# Binding Beta Strands: A Minibinder for a DUF362 Protein

A site built largely from beta strands poses a double chemical problem. Its exposed backbone needs precisely aligned hydrogen-bond partners, while its side chains, some greasy and some charged, need compatible neighbors. A 66-residue minibinder faced such a site on a DUF362 domain-containing protein from a termite gut metagenome.

Target sequence: MIPAHLESYYRPVTLRHGKSLKETKIHEAILDADVWINVPVLKHHGGANLSISMKNLMGIVWNRRYFHSHDLQQCIADICTLEKKPMLNVVDAYRLMKTNGPQGRTVADVVNTKAQFISQDIVAVDTAAAKFFNQVREMPLEIVGHLANGQALNLGTMNLDKLNVQRIRV

Starting binder: MEKAEPRKFGPPEILLNLGKGAKLEKIEVDKERRIVRFYFRRGDRIYYLDMPFPNPNAKGLIIILI

Every structure and binding effect described here was predicted by computer rather than measured.

In the starting complex, the binder's second strand, Pro12 to Leu16, paired with the target backbone between Asp34 and Val39. Its sixth strand, Gly60 to Leu65, ran between target segments 114–119 and 164–170. Each mutant was made from, and compared with, the parent sequence, meaning the best design up to that point.

## Mutant 1: F53M

F53M scored far below the parent sequence. From a binder loop, Phe53 had rested against the target's Val170, whereas methionine found no stable partner. The binder shifted, its Arg7 and Phe9 left target Ile2, and its Glu13 lost a hydrogen bond to target Trp36. The rigid ring may have braced the complex in a way that a flexible chain could not.

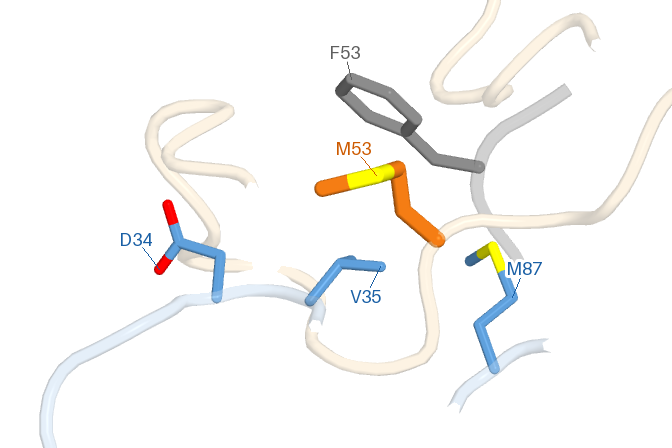
F53M near target Asp34, Val35 and Met87, with the old binder overlaid on the new pose, the old side chain gray, the new one orange and target residues blue. The close-ups each come from a single predicted structure, whose polar contacts are dashed; the text goes by what most predictions agree on, which may be fewer bonds.

## Mutant 2: G19W and L49Y

Together, G19W and L49Y were predicted to diminish binding severely. The binder's loop residue Gly19 had hydrogen-bonded through its backbone to target Asp34, and Leu49, in its fifth strand, had grazed target Ile37. The mutant could not be placed reliably. Added bulk was a plausible cause, but neither mutation was tested alone.

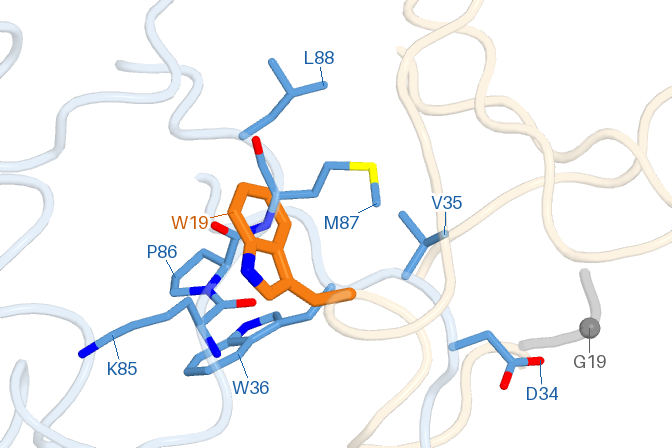
G19W overlaid on the earlier pose, near target Asp34, Val35, Trp36 and Met87.

## Mutant 3: L24E and I62Y

The mutant carrying L24E and I62Y was much less likely to bind, by the model. Leu24, in the binder's third strand, had nestled against target Met87, Leu88 and Gln120. Binder Ile62 had lain against target Phe117 while pairing with the backbone on either side of it. The new arrangement was uncertain. A charge beside a greasy patch may have been costly, although the tyrosine could also have contributed.

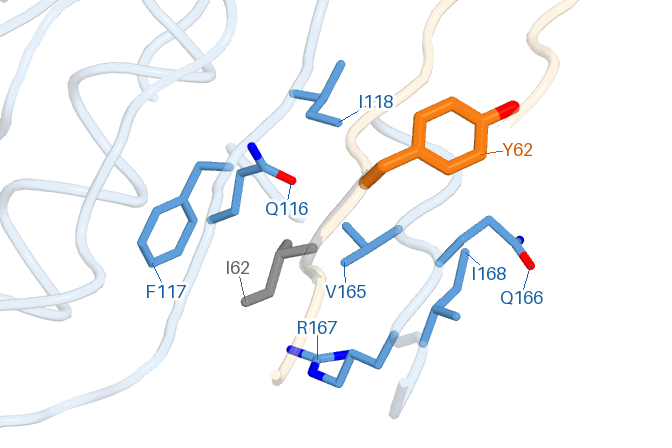
I62Y among target Gln116, Phe117, Ile118 and Arg167.

## Mutant 4: N17E

N17E was predicted to destabilize the complex greatly. The binder's loop residue Asn17 had only brushed target Asp34, and with glutamate there the model settled on no dependable placement. Repulsion between the acids was possible, but so slight a contact explained little.

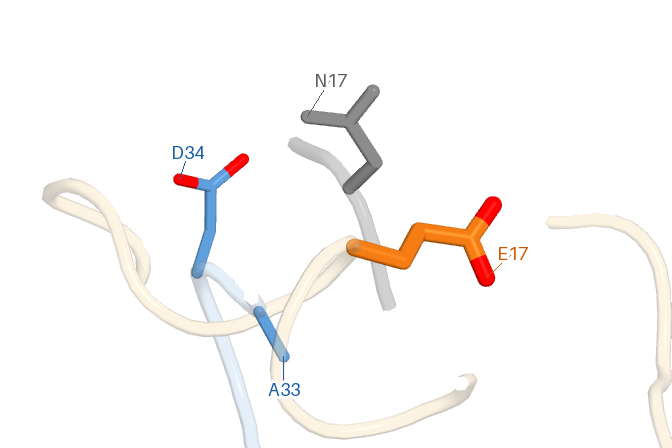
N17E overlaid on the earlier pose, beside target Ala33 and Asp34.

## Mutant 5: K20H

With K20H, the design scored far below the parent sequence. Lys20, in the same binder loop, had sat just within reach of target Asp34, and the histidine mutant had no trustworthy position. Histidine is mostly uncharged at neutral pH, so a loose electrostatic attraction may have been lost.

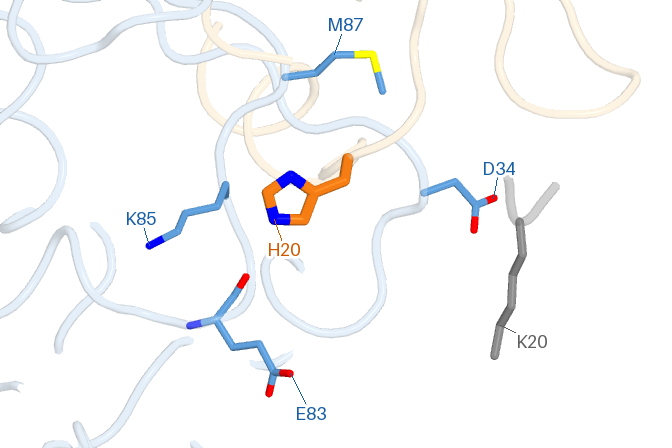
K20H overlaid on the earlier pose, with target Asp34, Glu83, Lys85 and Met87.

## Mutant 6: L24A

By the model, L24A made binding far less likely. Where leucine had reached target Met87, Leu88 and Gln120, alanine reached only Met87. Other contacts rearranged: binder Phe38 traded target Ile118 for Ile37 and Met87, and binder Leu18 left target Val35. The patch appeared to need a sizable nonpolar side chain, which also fit the earlier mutant containing L24E.

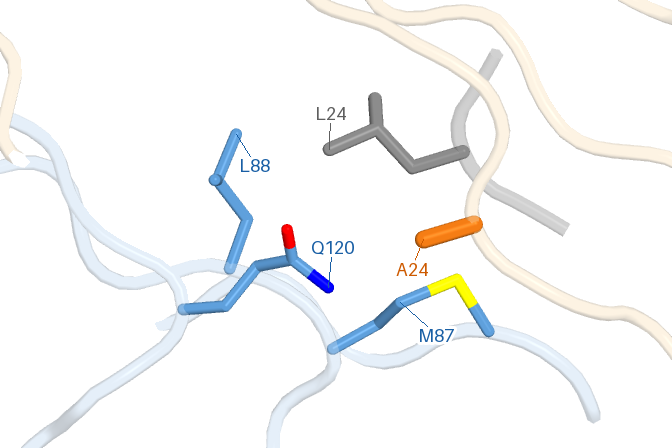
L24A facing target Met87, Leu88 and Gln120.

## Mutant 7: L15E

L15E was predicted to diminish binding sharply. Leu15, in the binder's second strand, had fitted against a hydrophobic cluster of target Ala29, Ile30, Ala33 and Trp36. Glutamate kept only Ala33 and picked up target Ile2. A carboxylate is expensive to remove from water, and this surface probably offered little in return.

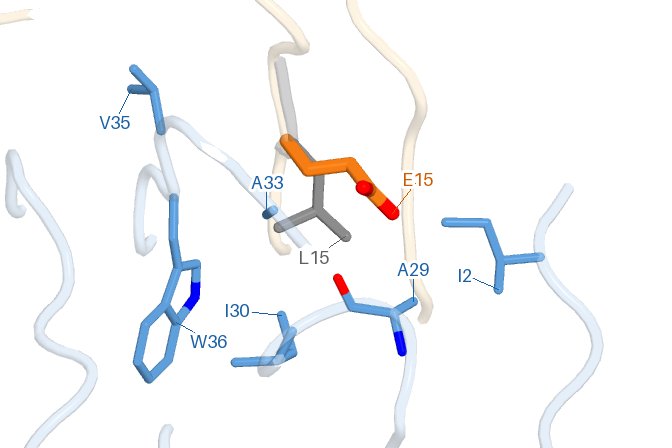
L15E with target Ile2, Ala29, Ile30, Ala33 and Trp36.

## Mutant 8: V29L

The V29L mutant scored far below the parent sequence. Val29, in the binder's third strand, had touched target Ile168, but leucine held no lasting contact. The binder moved, its Lys31 let go of target Arg169 and Val170, and its Phe53 also left Val170. Compact, beta-branched valine may have suited a space that leucine did not fit.

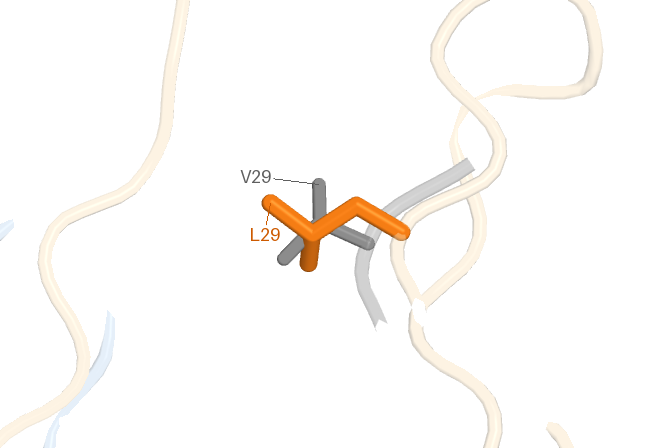
V29L with the old binder overlaid on the new pose and no target residue near enough to draw.

## Mutant 9: L16E and I62T

Combining L16E with I62T was predicted to destabilize the complex severely. Binder Leu16 had paired with the backbone of target Asp34 and Val35 and covered the Val35 side chain, much as binder Ile62 covered target Phe117. No reliable complex emerged. Making both pairing strands more polar may have been too much, though the two effects could not be separated.

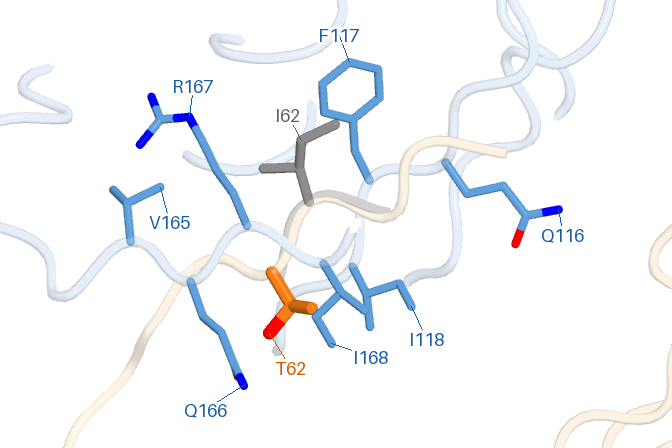
I62T near target Gln116, Phe117, Ile118 and Arg167.

## Mutant 10: I63V and L65N

I63V and L65N left the design much less likely to bind, by the model. In the binder's sixth strand, Ile63 had paired with target Gln166 and leaned on Ile168, while Leu65 had paired with and rested against target Asn164. The mutant's placement was doubtful. Both mutations removed nonpolar surface, which perhaps had sheltered the backbone hydrogen bonds.

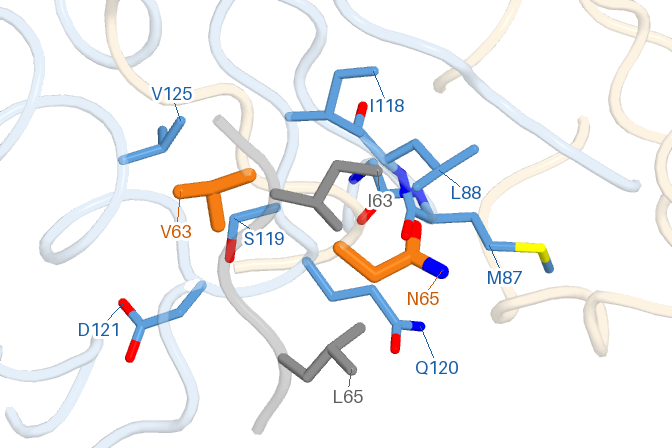
L65N and I63V overlaid on the earlier pose, with target Leu88, Ile118, Gln120 and Asp121.

## Mutant 11: G60D

G60D was predicted to boost binding, and this mutant replaced the starting design as the parent sequence. Gly60, at the beginning of the binder's sixth strand, had made backbone hydrogen bonds with target Lys114 and Gln116. Aspartate kept them and added salt bridges to target Arg167 and Arg169. Next door, binder Leu61 exchanged target Val170 for Ile118. The gain could have come from charge pairing, or from replacing flexible glycine with a residue that steadied the strand.

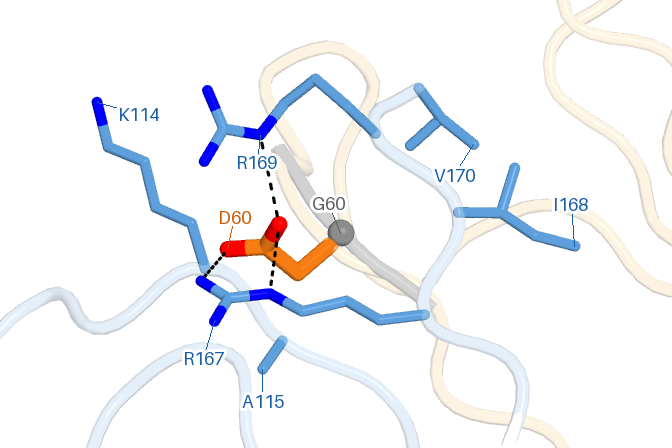
G60D with target Lys114, Arg167 and Arg169.

## Mutant 12: P12N and K59E

The mutant with P12N and K59E scored above the parent sequence, and both mutations were carried forward. In the binder's second strand, Asn12 kept proline's backbone pairing with target Val39 and its contact with target Asn56, and added hydrogen bonds to Asn56. The binder's loop residue Lys59 had lain against target Lys114 and Arg169, both positive like itself. Glutamate preserved the backbone bonds to target Lys114 and Val170 and formed a salt bridge with Lys114. Each change made chemical sense, but neither could be credited alone.

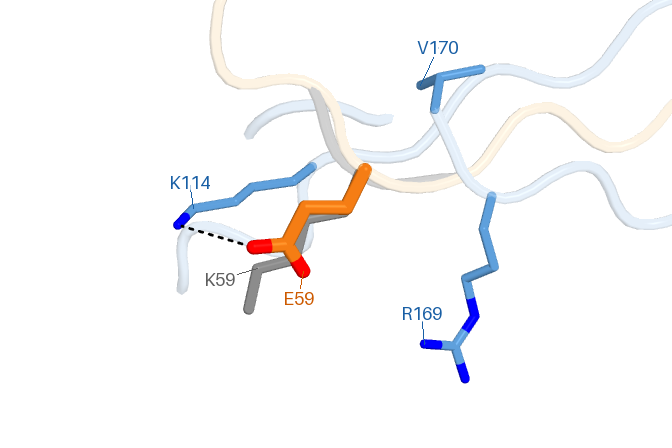
K59E beside target Lys114, Arg169 and Val170.

## Mutant 13: L16F and N17A

L16F with N17A was predicted to diminish binding greatly. Neither new residue stayed in contact with the target, so binder Leu16's pairing with target Asp34 and Val35 vanished, along with binder Asn17's light touch on Asp34. Farther away, binder Phe9 lost target Ile2, Ala4 and His27. The new ring may have pried the end of the strand loose, although losing the asparagine could also have mattered.

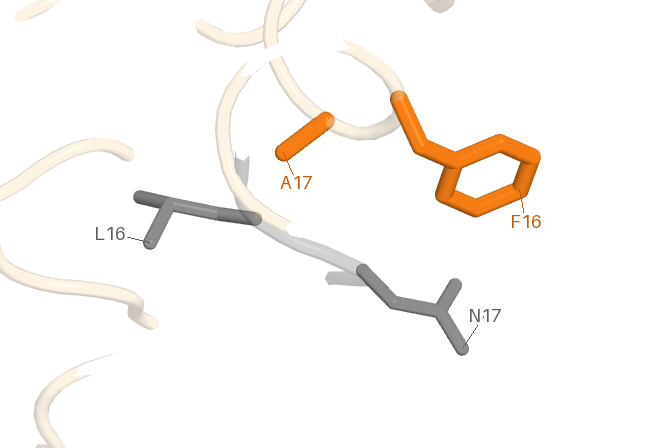
L16F and N17A with the old binder overlaid on the new pose and no target residue within drawing range.

## Mutant 14: L16I

L16I scored about level with the parent sequence and was not adopted. Like leucine, isoleucine paired with the backbone of target Asp34 and Val35 and covered the Val35 side chain. An aliphatic residue of the same size apparently did the same job.

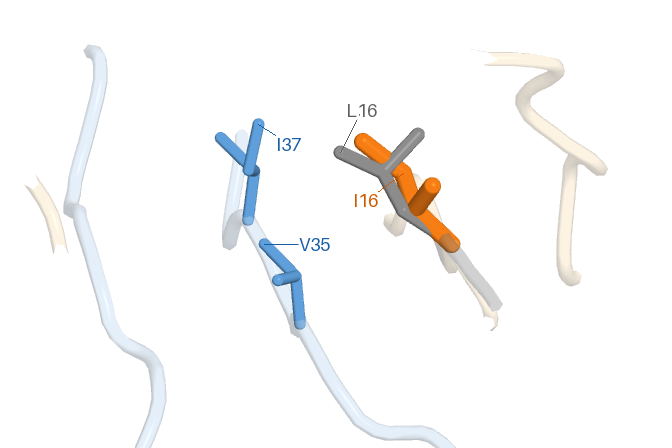
L16I next to target Val35 and Ile37.

## Mutant 15: L15Q

The model rated the L15Q mutant less likely to bind. Of leucine's target partners, glutamine retained Ala33 but lost Ala29, Ile30 and Trp36. Since both glutamate and neutral glutamine fell short here, the trouble probably went beyond charge to the loss of hydrophobic fit.

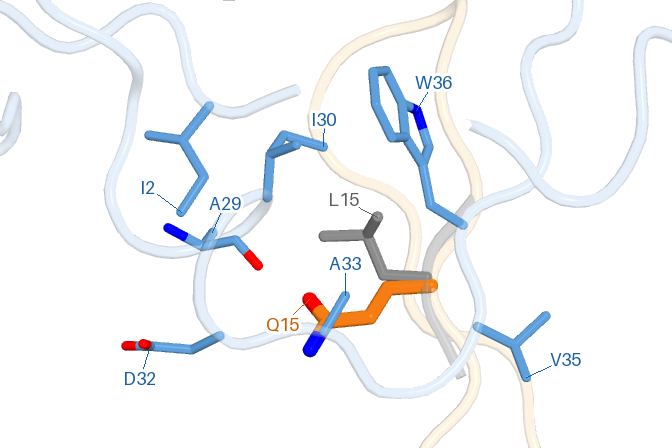
L15Q with target Ala29, Ile30, Ala33 and Trp36.

## Mutant 16: Y47F

Y47F left predicted binding essentially unchanged, so the parent sequence stood. Neither ring at this position in the binder's fifth strand made sustained contact with the target, which suggested that the hydroxyl had little to do with the interface.

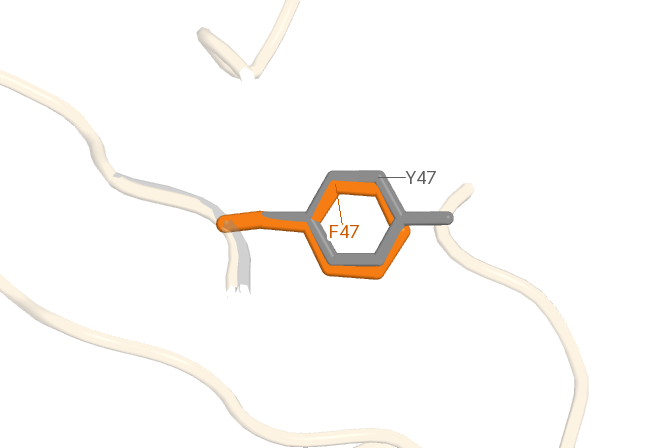
Y47F, with no target residue close enough to show.

## Mutant 17: D60S

D60S was predicted neither to stabilize nor to destabilize the complex appreciably, and aspartate was retained. Serine kept the backbone bonds to target Lys114 and Gln116 and touched Ala115, but gave up the salt bridges to target Arg167 and Arg169. Those bridges therefore seemed dispensable, at least with Asn12 and Glu59 in the binder. The earlier gain from G60D may have owed more to replacing glycine than to adding charge.

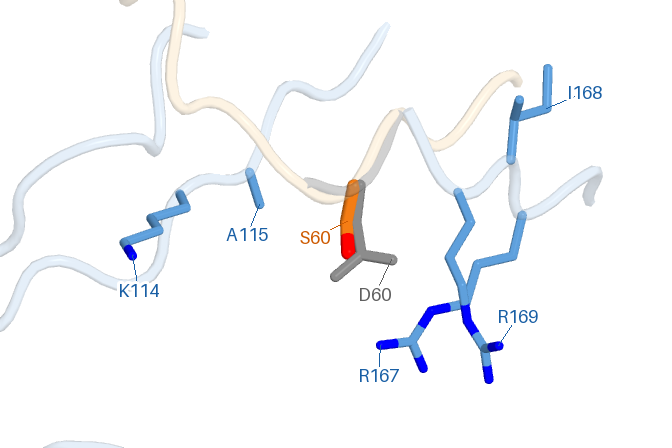
D60S with target Lys114, Ala115, Arg167 and Arg169.

## Mutant 18: M51I

By the model, the M51I mutant was about as likely to bind as the parent sequence, which stayed in place. Met51, in the binder's fifth strand, had rested on target Val90, whereas isoleucine only skimmed target Ile37 and Val90. Close contact here appeared to contribute little.

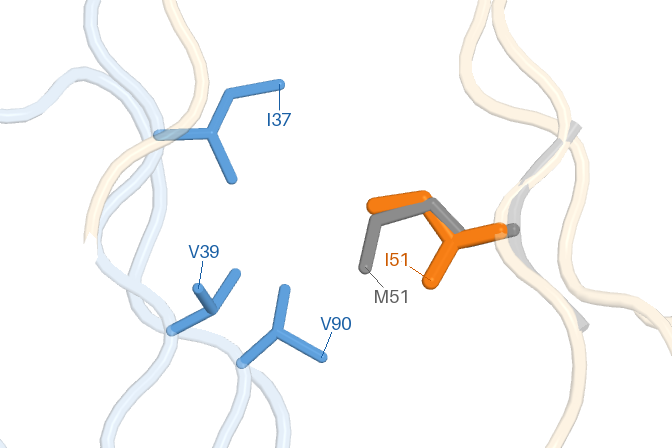
M51I near target Ile37, Val39 and Val90.

## Mutant 19: I62E

I62E scored on a par with the parent sequence and was not kept. Isoleucine had paired with target Gln116 and Ile118 and lain against Phe117. Glutamate instead paired with target Lys114 and Gln116 and lay against Arg167. Binder Leu61 and Ile63 gained backbone bonds to target Val170 and Ile168, respectively, while binder Arg34, Asn55 and Glu59 each lost a hydrogen bond. The sixth strand seemed to accommodate the charge by sliding into a new register, so a similar outcome concealed a different interface.

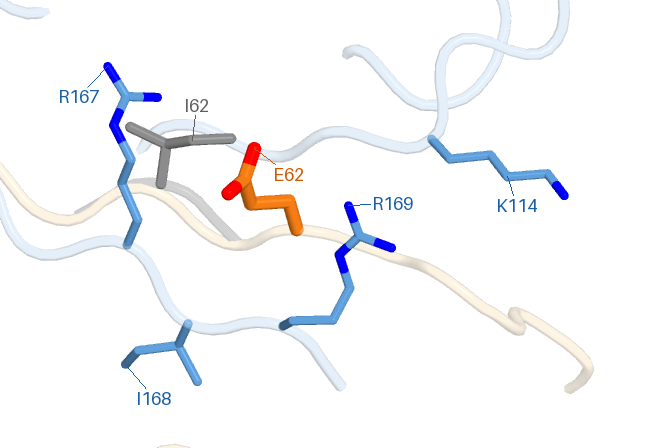
I62E near target Lys114, Arg167, Ile168 and Arg169, with the old binder overlaid on the new pose.

## The final design

The best design was mutant 12, which carried P12N, K59E and G60D. It scored far above the starting binder, and its interface was predicted with confidence.

Final binder: MEKAEPRKFGPNEILLNLGKGAKLEKIEVDKERRIVRFYFRRGDRIYYLDMPFPNPNAEDLIIILI

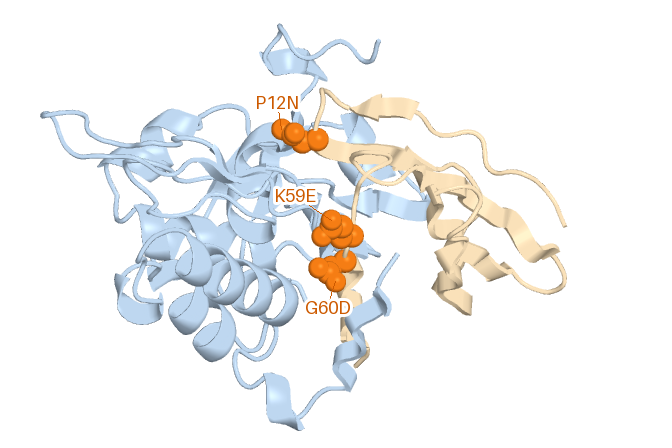
The whole final complex, with the target pale blue, the binder pale orange and the side chains changed by P12N, K59E and G60D as orange spheres.

## What this target wants from a binder

The predictions favored backbone pairing through binder positions 12–16 and 60–65, supported by well-fitted nonpolar side chains. They preferred leucine at binder position 15 against target Ile30 and Trp36, and leucine at 24 against target Met87 and Leu88. At binder position 16, either leucine or isoleucine served to cover target Val35. Shape seemed to matter too, since the binder's Val29 and Phe53 fared far better than the hydrophobic replacements tried.

Among polar residues, the predictions favored binder Asn12 facing target Asn56 in combination with binder Glu59 facing target Lys114. At binder position 60, aspartate beat glycine, and serine later did about as well. Binder positions 47 and 51 tolerated conservative swaps, while 62 accepted glutamate with altered strand pairing.

The changes to avoid, by the model, were polar residues at binder position 15, a small one at 24, and N17E or K20H in the loop beside target Asp34. Double mutations that added bulk at binder positions 19 and 49, or removed nonpolar surface at 63 and 65, were also strongly disfavored.